User: The target is a pentapeptide repeat-containing protein from Bacteroidota, possibly just one domain of it.

Target sequence: MFSFKFDNCIMDYCTFYGTKLDKTHFIKCSLKEVDFSEANLSSSFFTESDLTGALFSNTNLQKTNFRTATNFAIDPEFNKMKEAKFNSFQLEGLLYKYGLDVE

Starting binder: GPNDFDLSELFRKLNKRYTLLRAQSDTDANGQEIVIFYFRDNETGEYYKLIVYLDEEGNPVDSTDLILVSRSEALQ

Predicted complex (target, then binder):
Amino acid sequence: MFSFKFDNCIMDYCTFYGTKLDKTHFIKCSLKEVDFSEANLSSSFFTESDLTGALFSNTNLQKTNFRTATNFAIDPEFNKMKEAKFNSFQLEGLLYKYGLDVE
Amino acid sequence: GPNDFDLSELFRKLNKRYTLLRAQSDTDANGQEIVIFYFRDNETGEYYKLIVYLDEEGNPVDSTDLILVSRSEALQ
């Protein structure tokens, strides 16, 4: 059961700072440059959603599903990420601060 | 479904005319958990909020209609 469901929405540049969004499902959403700092996104889904430039700082991402999300950049040292779900071929988004040259 | 509170449908309809600006978690005067969504009307430039009420499990169960608000409140 989802708390919120956003299907095929454009939410670019909005802020969810400090917002309770646990168990939320973003489906096919554009989330470019959205501010998720201080949000609770535990057990949420970013299904087929574009996270280009989205900010995650002190965000609860426990059990959050990124397996079909694109373009995320998340620093694991500043977010709660226990049991967060990823596709094994997309983990470069967790290492962005090191400036790796990945192809 | 016809018996479910369907936020997806509501937000898809709003997204065509309104731009979502921010959301804020809060508690109403009765202690019920709410989330407030703020929008700008792309056609008129006016600002609105939508208050969504949550049950004990955090599920949305009801909402207001759009409520006109000041720019100051919307862009806090």
């Amino acid at each position: 059961m989802f708390s919120f469901k956003f299907d095929n929405c454009i939410m670019d540049y909005c802020t969810f700072y400090g917002t309770k969004l646990d168990k939320t499902h973003f489906i096919k959403c554009s989330l470019k440059e959205v501010d998720f700092s201080e949000a609770n996104l535990s057990s949420s889904f970013f299904t087929e959603s574009d996270l280009t430039g989205a900010l995650f700082s002190n965000t609860n991402l426990q059990k959050t599903n990124f397996r079909t999300a694109t373009n995320f950049a998340i620093d694991p040292e500043f977010n709660k990420m226990k049991e967060a779900k990823f596709n094994s071929f997309q983990l470069e988004g967790l290492l962005y601060k090191y400036g790796l040259d990945v192809e | 479904g016809p018996n479910d509170f369907d936020l997806s449908e509501l937000f898809r309809k709003l997204n065509k005319r309104y731009t979502l600006l921010r959301a804020q978690s809060d508690t109403d005067a009765n202690g019920q958990e709410i989330v407030i969504f703020y929008f700008r009307d792309n056609e008129t430039g006016e600002y609105y909020k939508l208050i969504v009420y949550l049950d004990e499990e955090g599920n949305p169960v009801d909402s207001t209609d759009l409520i006109l608000v000041s720019r100051s409140e919307a862009l806090q």

Reply: Every structure and outcome here is a model's prediction, plausible but unverified by experiment.

User: The binder's A23, in strand 1, touches the target's F16 and makes backbone hydrogen bonds with T15 and T19. Should I expect A23K to leave binding intact, or change it?

Reply: Change it, much for the worse, the model predicts. No reliable binding pose emerges. A long, charged lysine probably cannot fit where the backbones meet so closely.

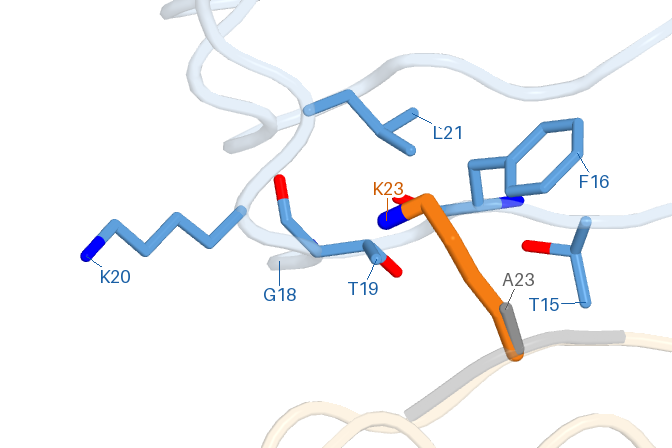
A23K overlaid on the earlier pose near target T15, F16 and T19, with the old side chain gray, the new one orange and target residues blue. The close-ups each come from a single predicted structure, whose polar contacts are dashed; the text goes by what most predictions agree on, which may be fewer bonds.

User: Does A23F, at that same spot beside the target's F16, favour binding or disfavour it?

Reply: Strongly disfavours it, by prediction. The binder docks differently, with F23 against the target's F4, L21 and T24 and its backbone bonds gone. Charged and hydrophobic replacements both suffer, which points to size.

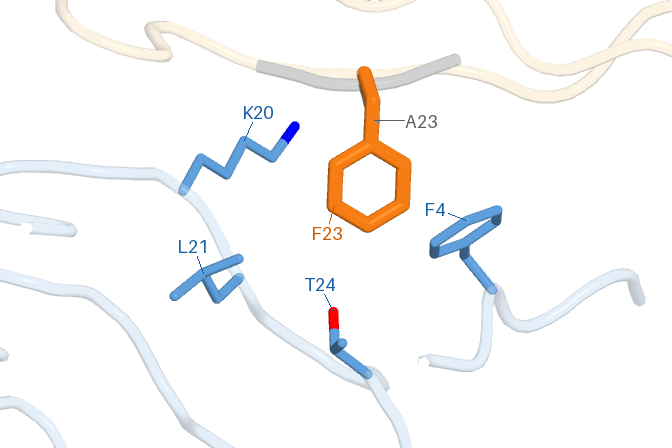
A23F with target F4, L21 and T24, the old binder overlaid on the new pose.

User: S8, in the binder's helix, hydrogen-bonds to the target's K5 backbone and touches D7. Does S8A make it bind better?

Reply: No, predicted binding stays about the same. Alanine simply rests against K5, so the serine's hydrogen bonds seem dispensable.

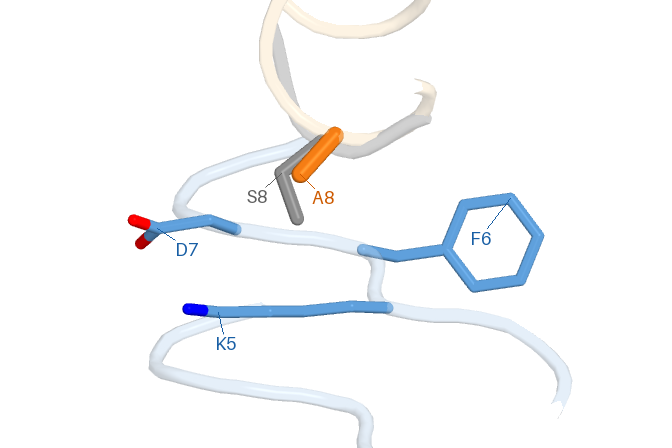
S8A with target K5, F6 and D7.

User: The binder's loop residue N59 grazes the target's M1, F2 and S3. Is the N59E variant going to bind worse?

Reply: No, about equally in the model. Glutamate only brushes S3, probably too peripheral for its charge to matter.

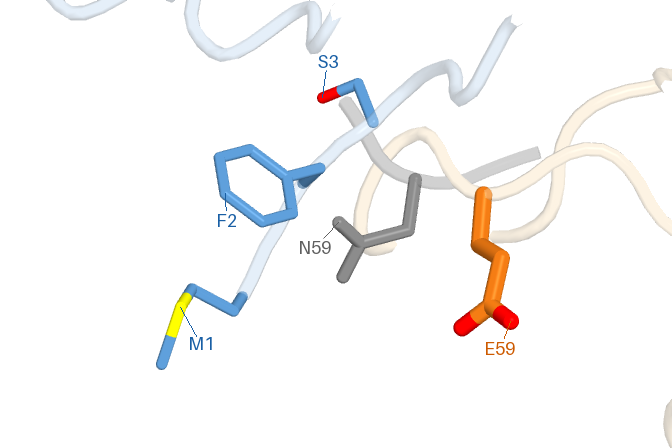
N59E with target M1, F2 and S3.

User: V52, in the binder's strand 3, sits against the target's F4. Should I expect V52K to change binding?

Reply: Yes, it is predicted to be far worse. Lysine still reaches F4, but the binder's L54 loses that contact. A charge likely disrupts the hydrophobic pocket around the ring.

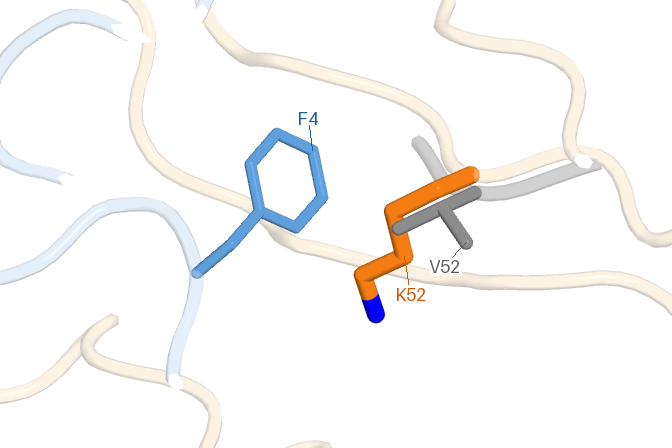
V52K with target F4.

User: The binder's L54, on the same strand, also meets the target's F4. Does L54Y favour binding or disfavour it?

Reply: Disfavours it heavily, the model says. Tyrosine keeps touching F4, but the binder's G58 loses its backbone hydrogen bond to the target's S3. The larger ring may crowd the pocket.

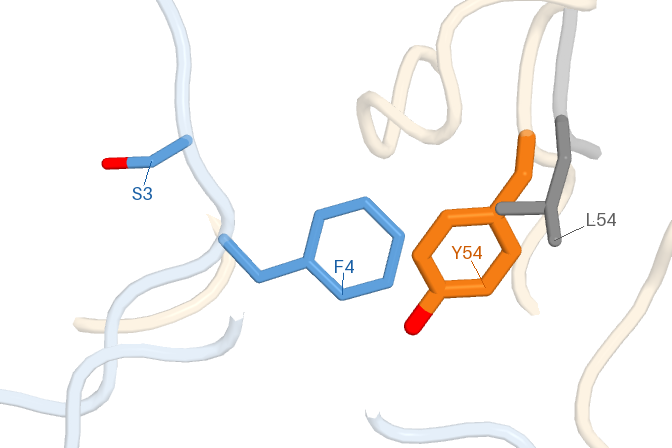
L54Y with target S3 and F4.

User: Take that loop glycine, with its bond to the target's S3. Does G58L improve binding?

Reply: No, computed binding is about level. Leucine keeps the bond, which needs only the backbone.

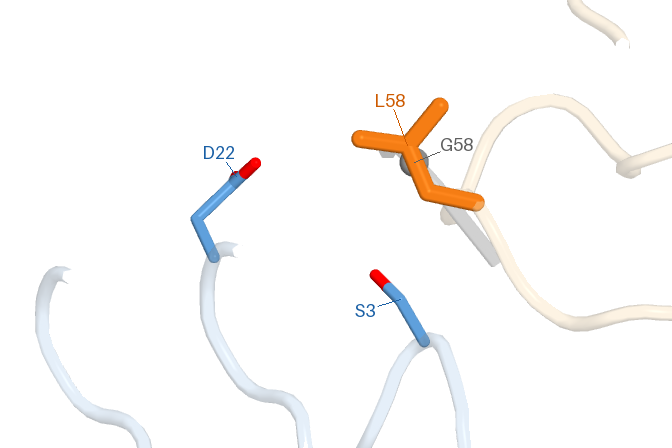
G58L with target S3 and D22.

User: R22, in the binder's strand 1, lies against the target's T15. Will the R22E variant bind worse?

Reply: Yes, worse, by prediction. Glutamate still touches T15, so the contacts don't explain the drop.

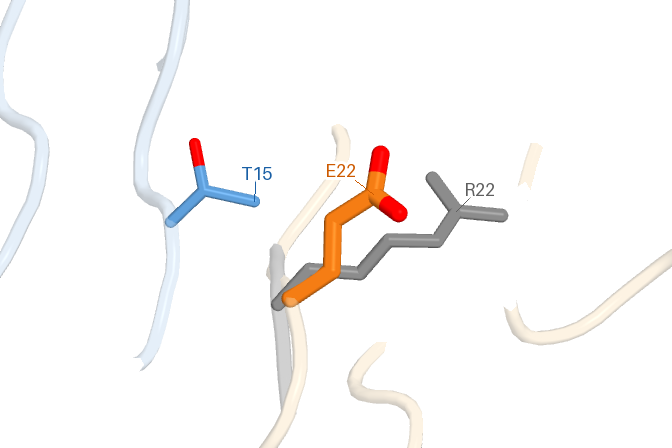
R22E with target T15.

User: The binder's loop residue P60 rests on the target's S3 and F4. Should I expect P60F to leave binding intact, or change it?

Reply: Change it, for the worse, in the model. Phenylalanine meets the target's F2 instead, and the binder's D4 and F5 gain contacts with S3 and F2. However, the binder's N15, L54 and G58 lose contacts with I10, F4 and S3 respectively. That end of the target seems to rearrange unfavourably.

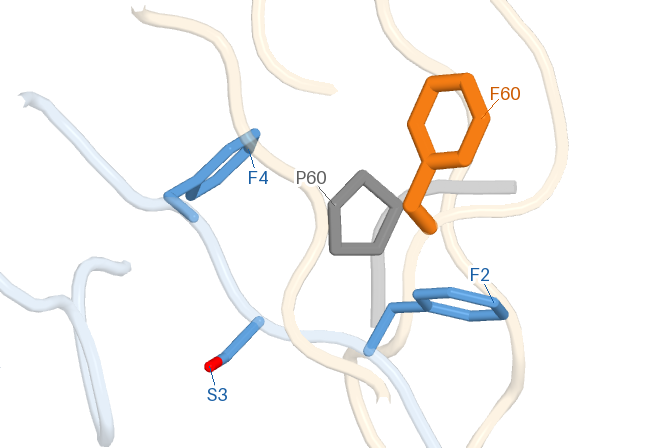
P60F with target F2, S3 and F4.

User: Does P60W, replacing that same proline on the target's S3 and F4, favour binding or disfavour it?

Reply: It is predicted to disfavour it. Tryptophan touches F4, but the binder's L54 no longer does, perhaps displaced by the bulky ring.

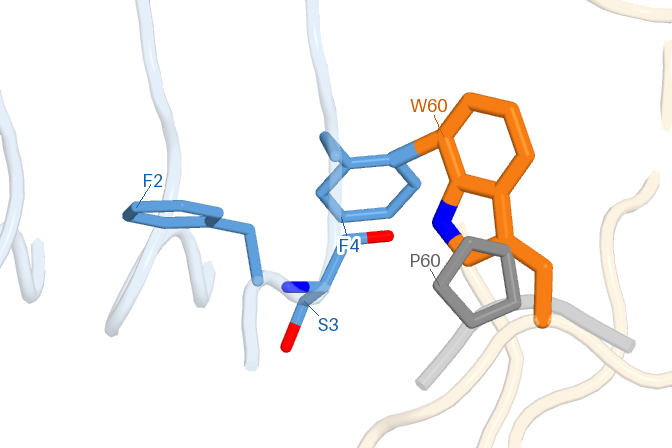
P60W with target F2, S3 and F4.

User: E57, in the same binder loop, only skims the target's K23. Does E57R make it bind better?

Reply: No, expected binding stays about the same. Arginine just grazes the target's S3, so this position is probably mostly exposed to water.

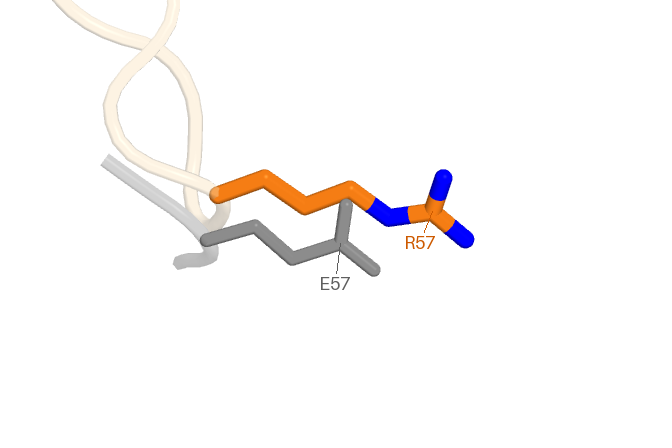
Close-up of E57R, with no target residue near enough to draw.

User: Back to the binder's proline on the target's S3 and F4: is P60Q going to bind worse?

Reply: Yes, the prediction is worse. Glutamine makes no lasting contact with the target. Since aromatic and polar swaps all lose ground, proline's compact, rigid ring likely shapes the loop against F4.

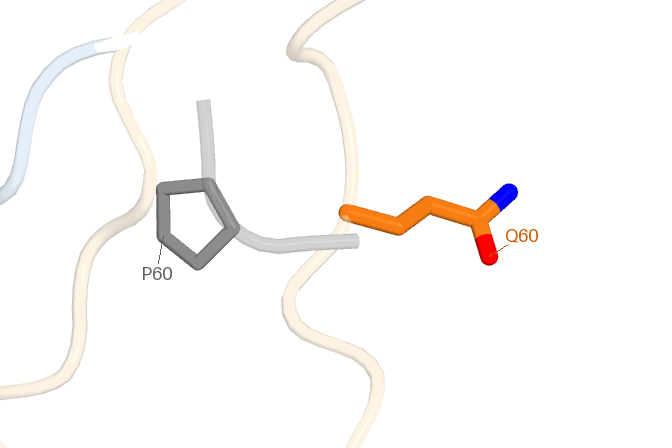
P60Q with the old binder overlaid on the new pose and no target residue near enough to draw.

User: L20, in the binder's strand 1, nestles against the target's M11 and C14. Should I expect L20I to change binding?

Reply: Yes, for the worse, as modelled. Isoleucine keeps those contacts and reaches the target's F16, as does the binder's F37. But the hydrogen bonds from binder N15 to target I10 and binder G58 to target S3 disappear. Branching nearer the backbone may shift the fit.

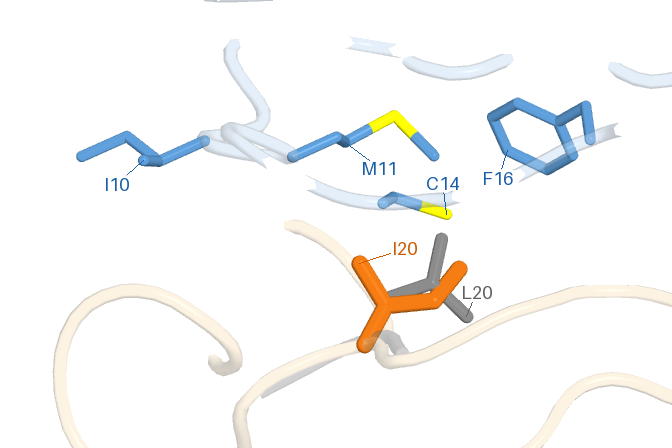
L20I with target I10, M11, C14 and F16.

User: S25, further along that binder strand, touches the target's K20 and hydrogen-bonds to its backbone. Does S25N favour binding or disfavour it?

Reply: Favours it, by prediction, and this variant replaces the starting binder as the working design. Asparagine keeps both interactions. Elsewhere, the binder's A23 loses its bond to T19, E33 its salt bridge with K20, and F37 its contact with F4. The amide may reach the K20 backbone more comfortably, though the contacts alone don't explain the gain.

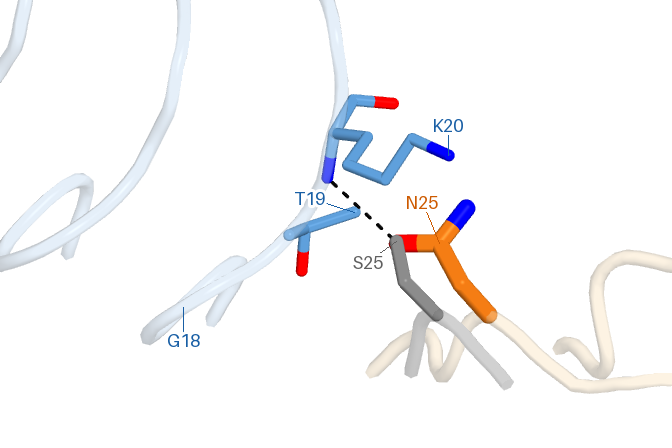
S25N with target G18, T19 and K20.

User: In the working design, helix residue R12 hydrogen-bonds to the target's D7 backbone and leans on N8. Does R12L improve binding?

Reply: No, predicted binding is far worse. Leucine cannot make that bond and hardly reaches N8. The binder's E33 and F37 regain their lost contacts, but N15 loses its bond to the target's I10 and L54 leaves F4. This polar stretch probably needs a hydrogen-bond donor.

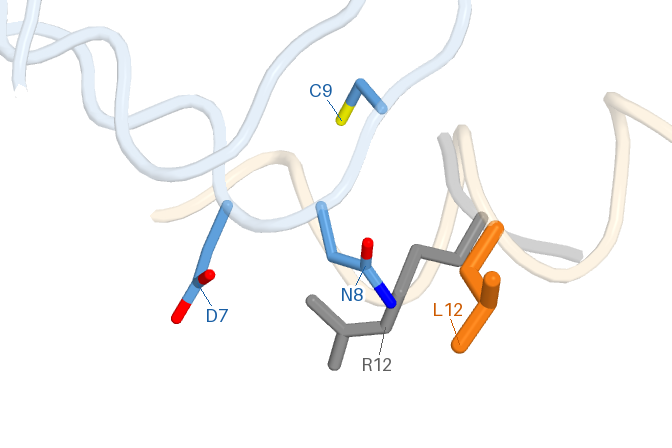
R12L with target D7, N8 and C9.

User: Is R12K, replacing that same arginine at the target's D7 and N8, going to bind worse?

Reply: Yes, worse in the model, though less so than leucine. Lysine touches N8 but misses the D7 backbone, and the binder's S8 loses its bond to the target's K5. Arginine's reach and broad hydrogen-bonding tip seem to matter beyond its charge.

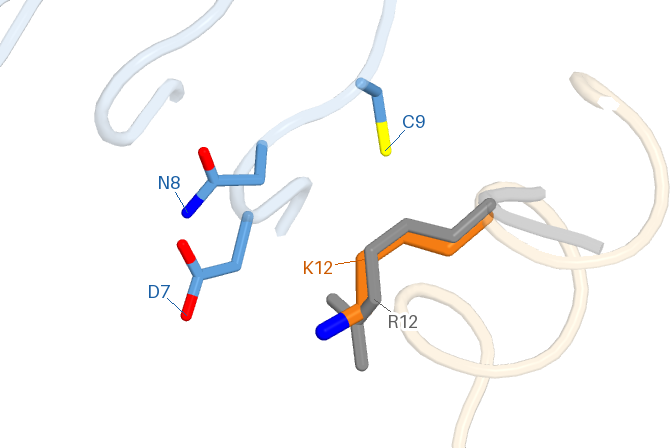
R12K with target D7, N8 and C9.

User: The binder's R22 still lies against the target's T15. Should I expect R22Y to leave binding intact, or change it?

Reply: Change it, with a large predicted loss. Tyrosine touches T15, and the binder's A23 and F37 even regain contacts with T19 and F4. Again the contacts offer no explanation, but both R22 swaps remove a positive charge, which may matter.

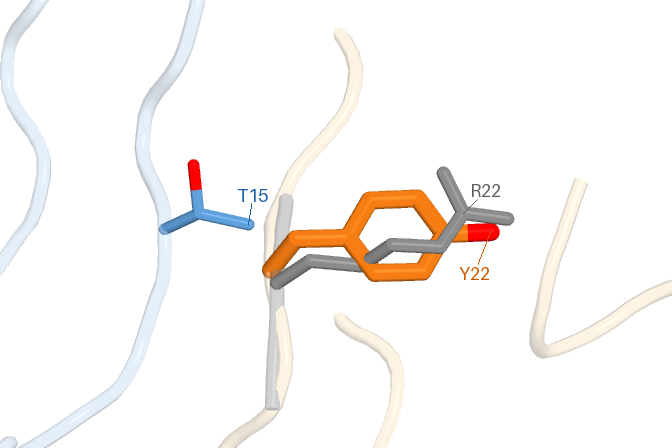
R22Y with target T15.

User: V35, in the binder's strand 2, touches the target's F4. Does V35F favour binding or disfavour it?

Reply: Favours it, the model predicts, so it joins S25N in the working design. Phenylalanine keeps F4 and extends to the target's T19 and L21, probably filling space that valine leaves empty.

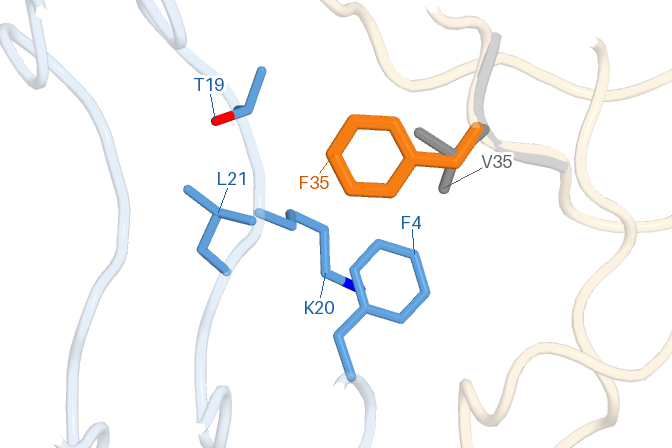
V35F with target F4, T19, K20 and L21.

User: Which design is best overall?

Reply: The one carrying S25N and V35F. It is predicted to bind far better than the start, with a confidently modelled interface.

Final binder: GPNDFDLSELFRKLNKRYTLLRAQNDTDANGQEIFIFYFRDNETGEYYKLIVYLDEEGNPVDSTDLILVSRSEALQ

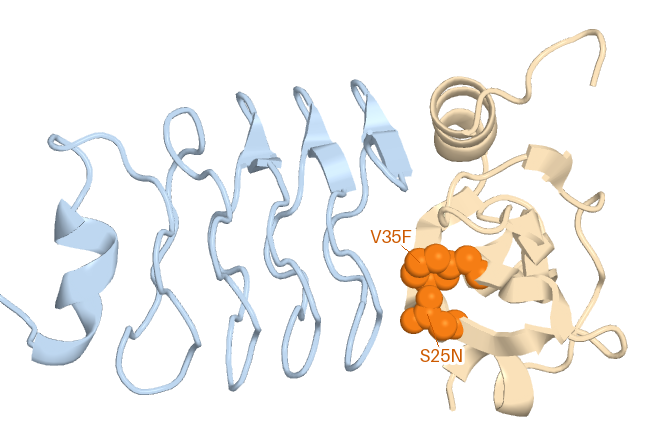
The final complex, with the target pale blue, the binder pale orange and the changed side chains as orange spheres.

User: What does this target want from a binder?

Reply: The predictions favour a close-fitting hydrophobic pocket for the target's F4, with phenylalanine at binder position 35, valine at 52, leucine at 54 and proline at 60. The binder's L7, F11 and F37, untested here, cover the target's F6.

Binder strand 1 pairs with the target's T15 through the backbones of L21 and A23. It does best with leucine at 20, arginine at 22, a small alanine at 23 and asparagine at 25 to bond with the target's K20. On the helix, R12 and the untested N15 hydrogen-bond to the target's D7 and I10 backbones.

Binder positions 8 and 57 to 59 tolerate the swaps tried. The predictions argue against bulk at 23, 54 or 60, charge at 52, and replacing either interface arginine, and even conservative swaps like L20I and R12K carry a cost.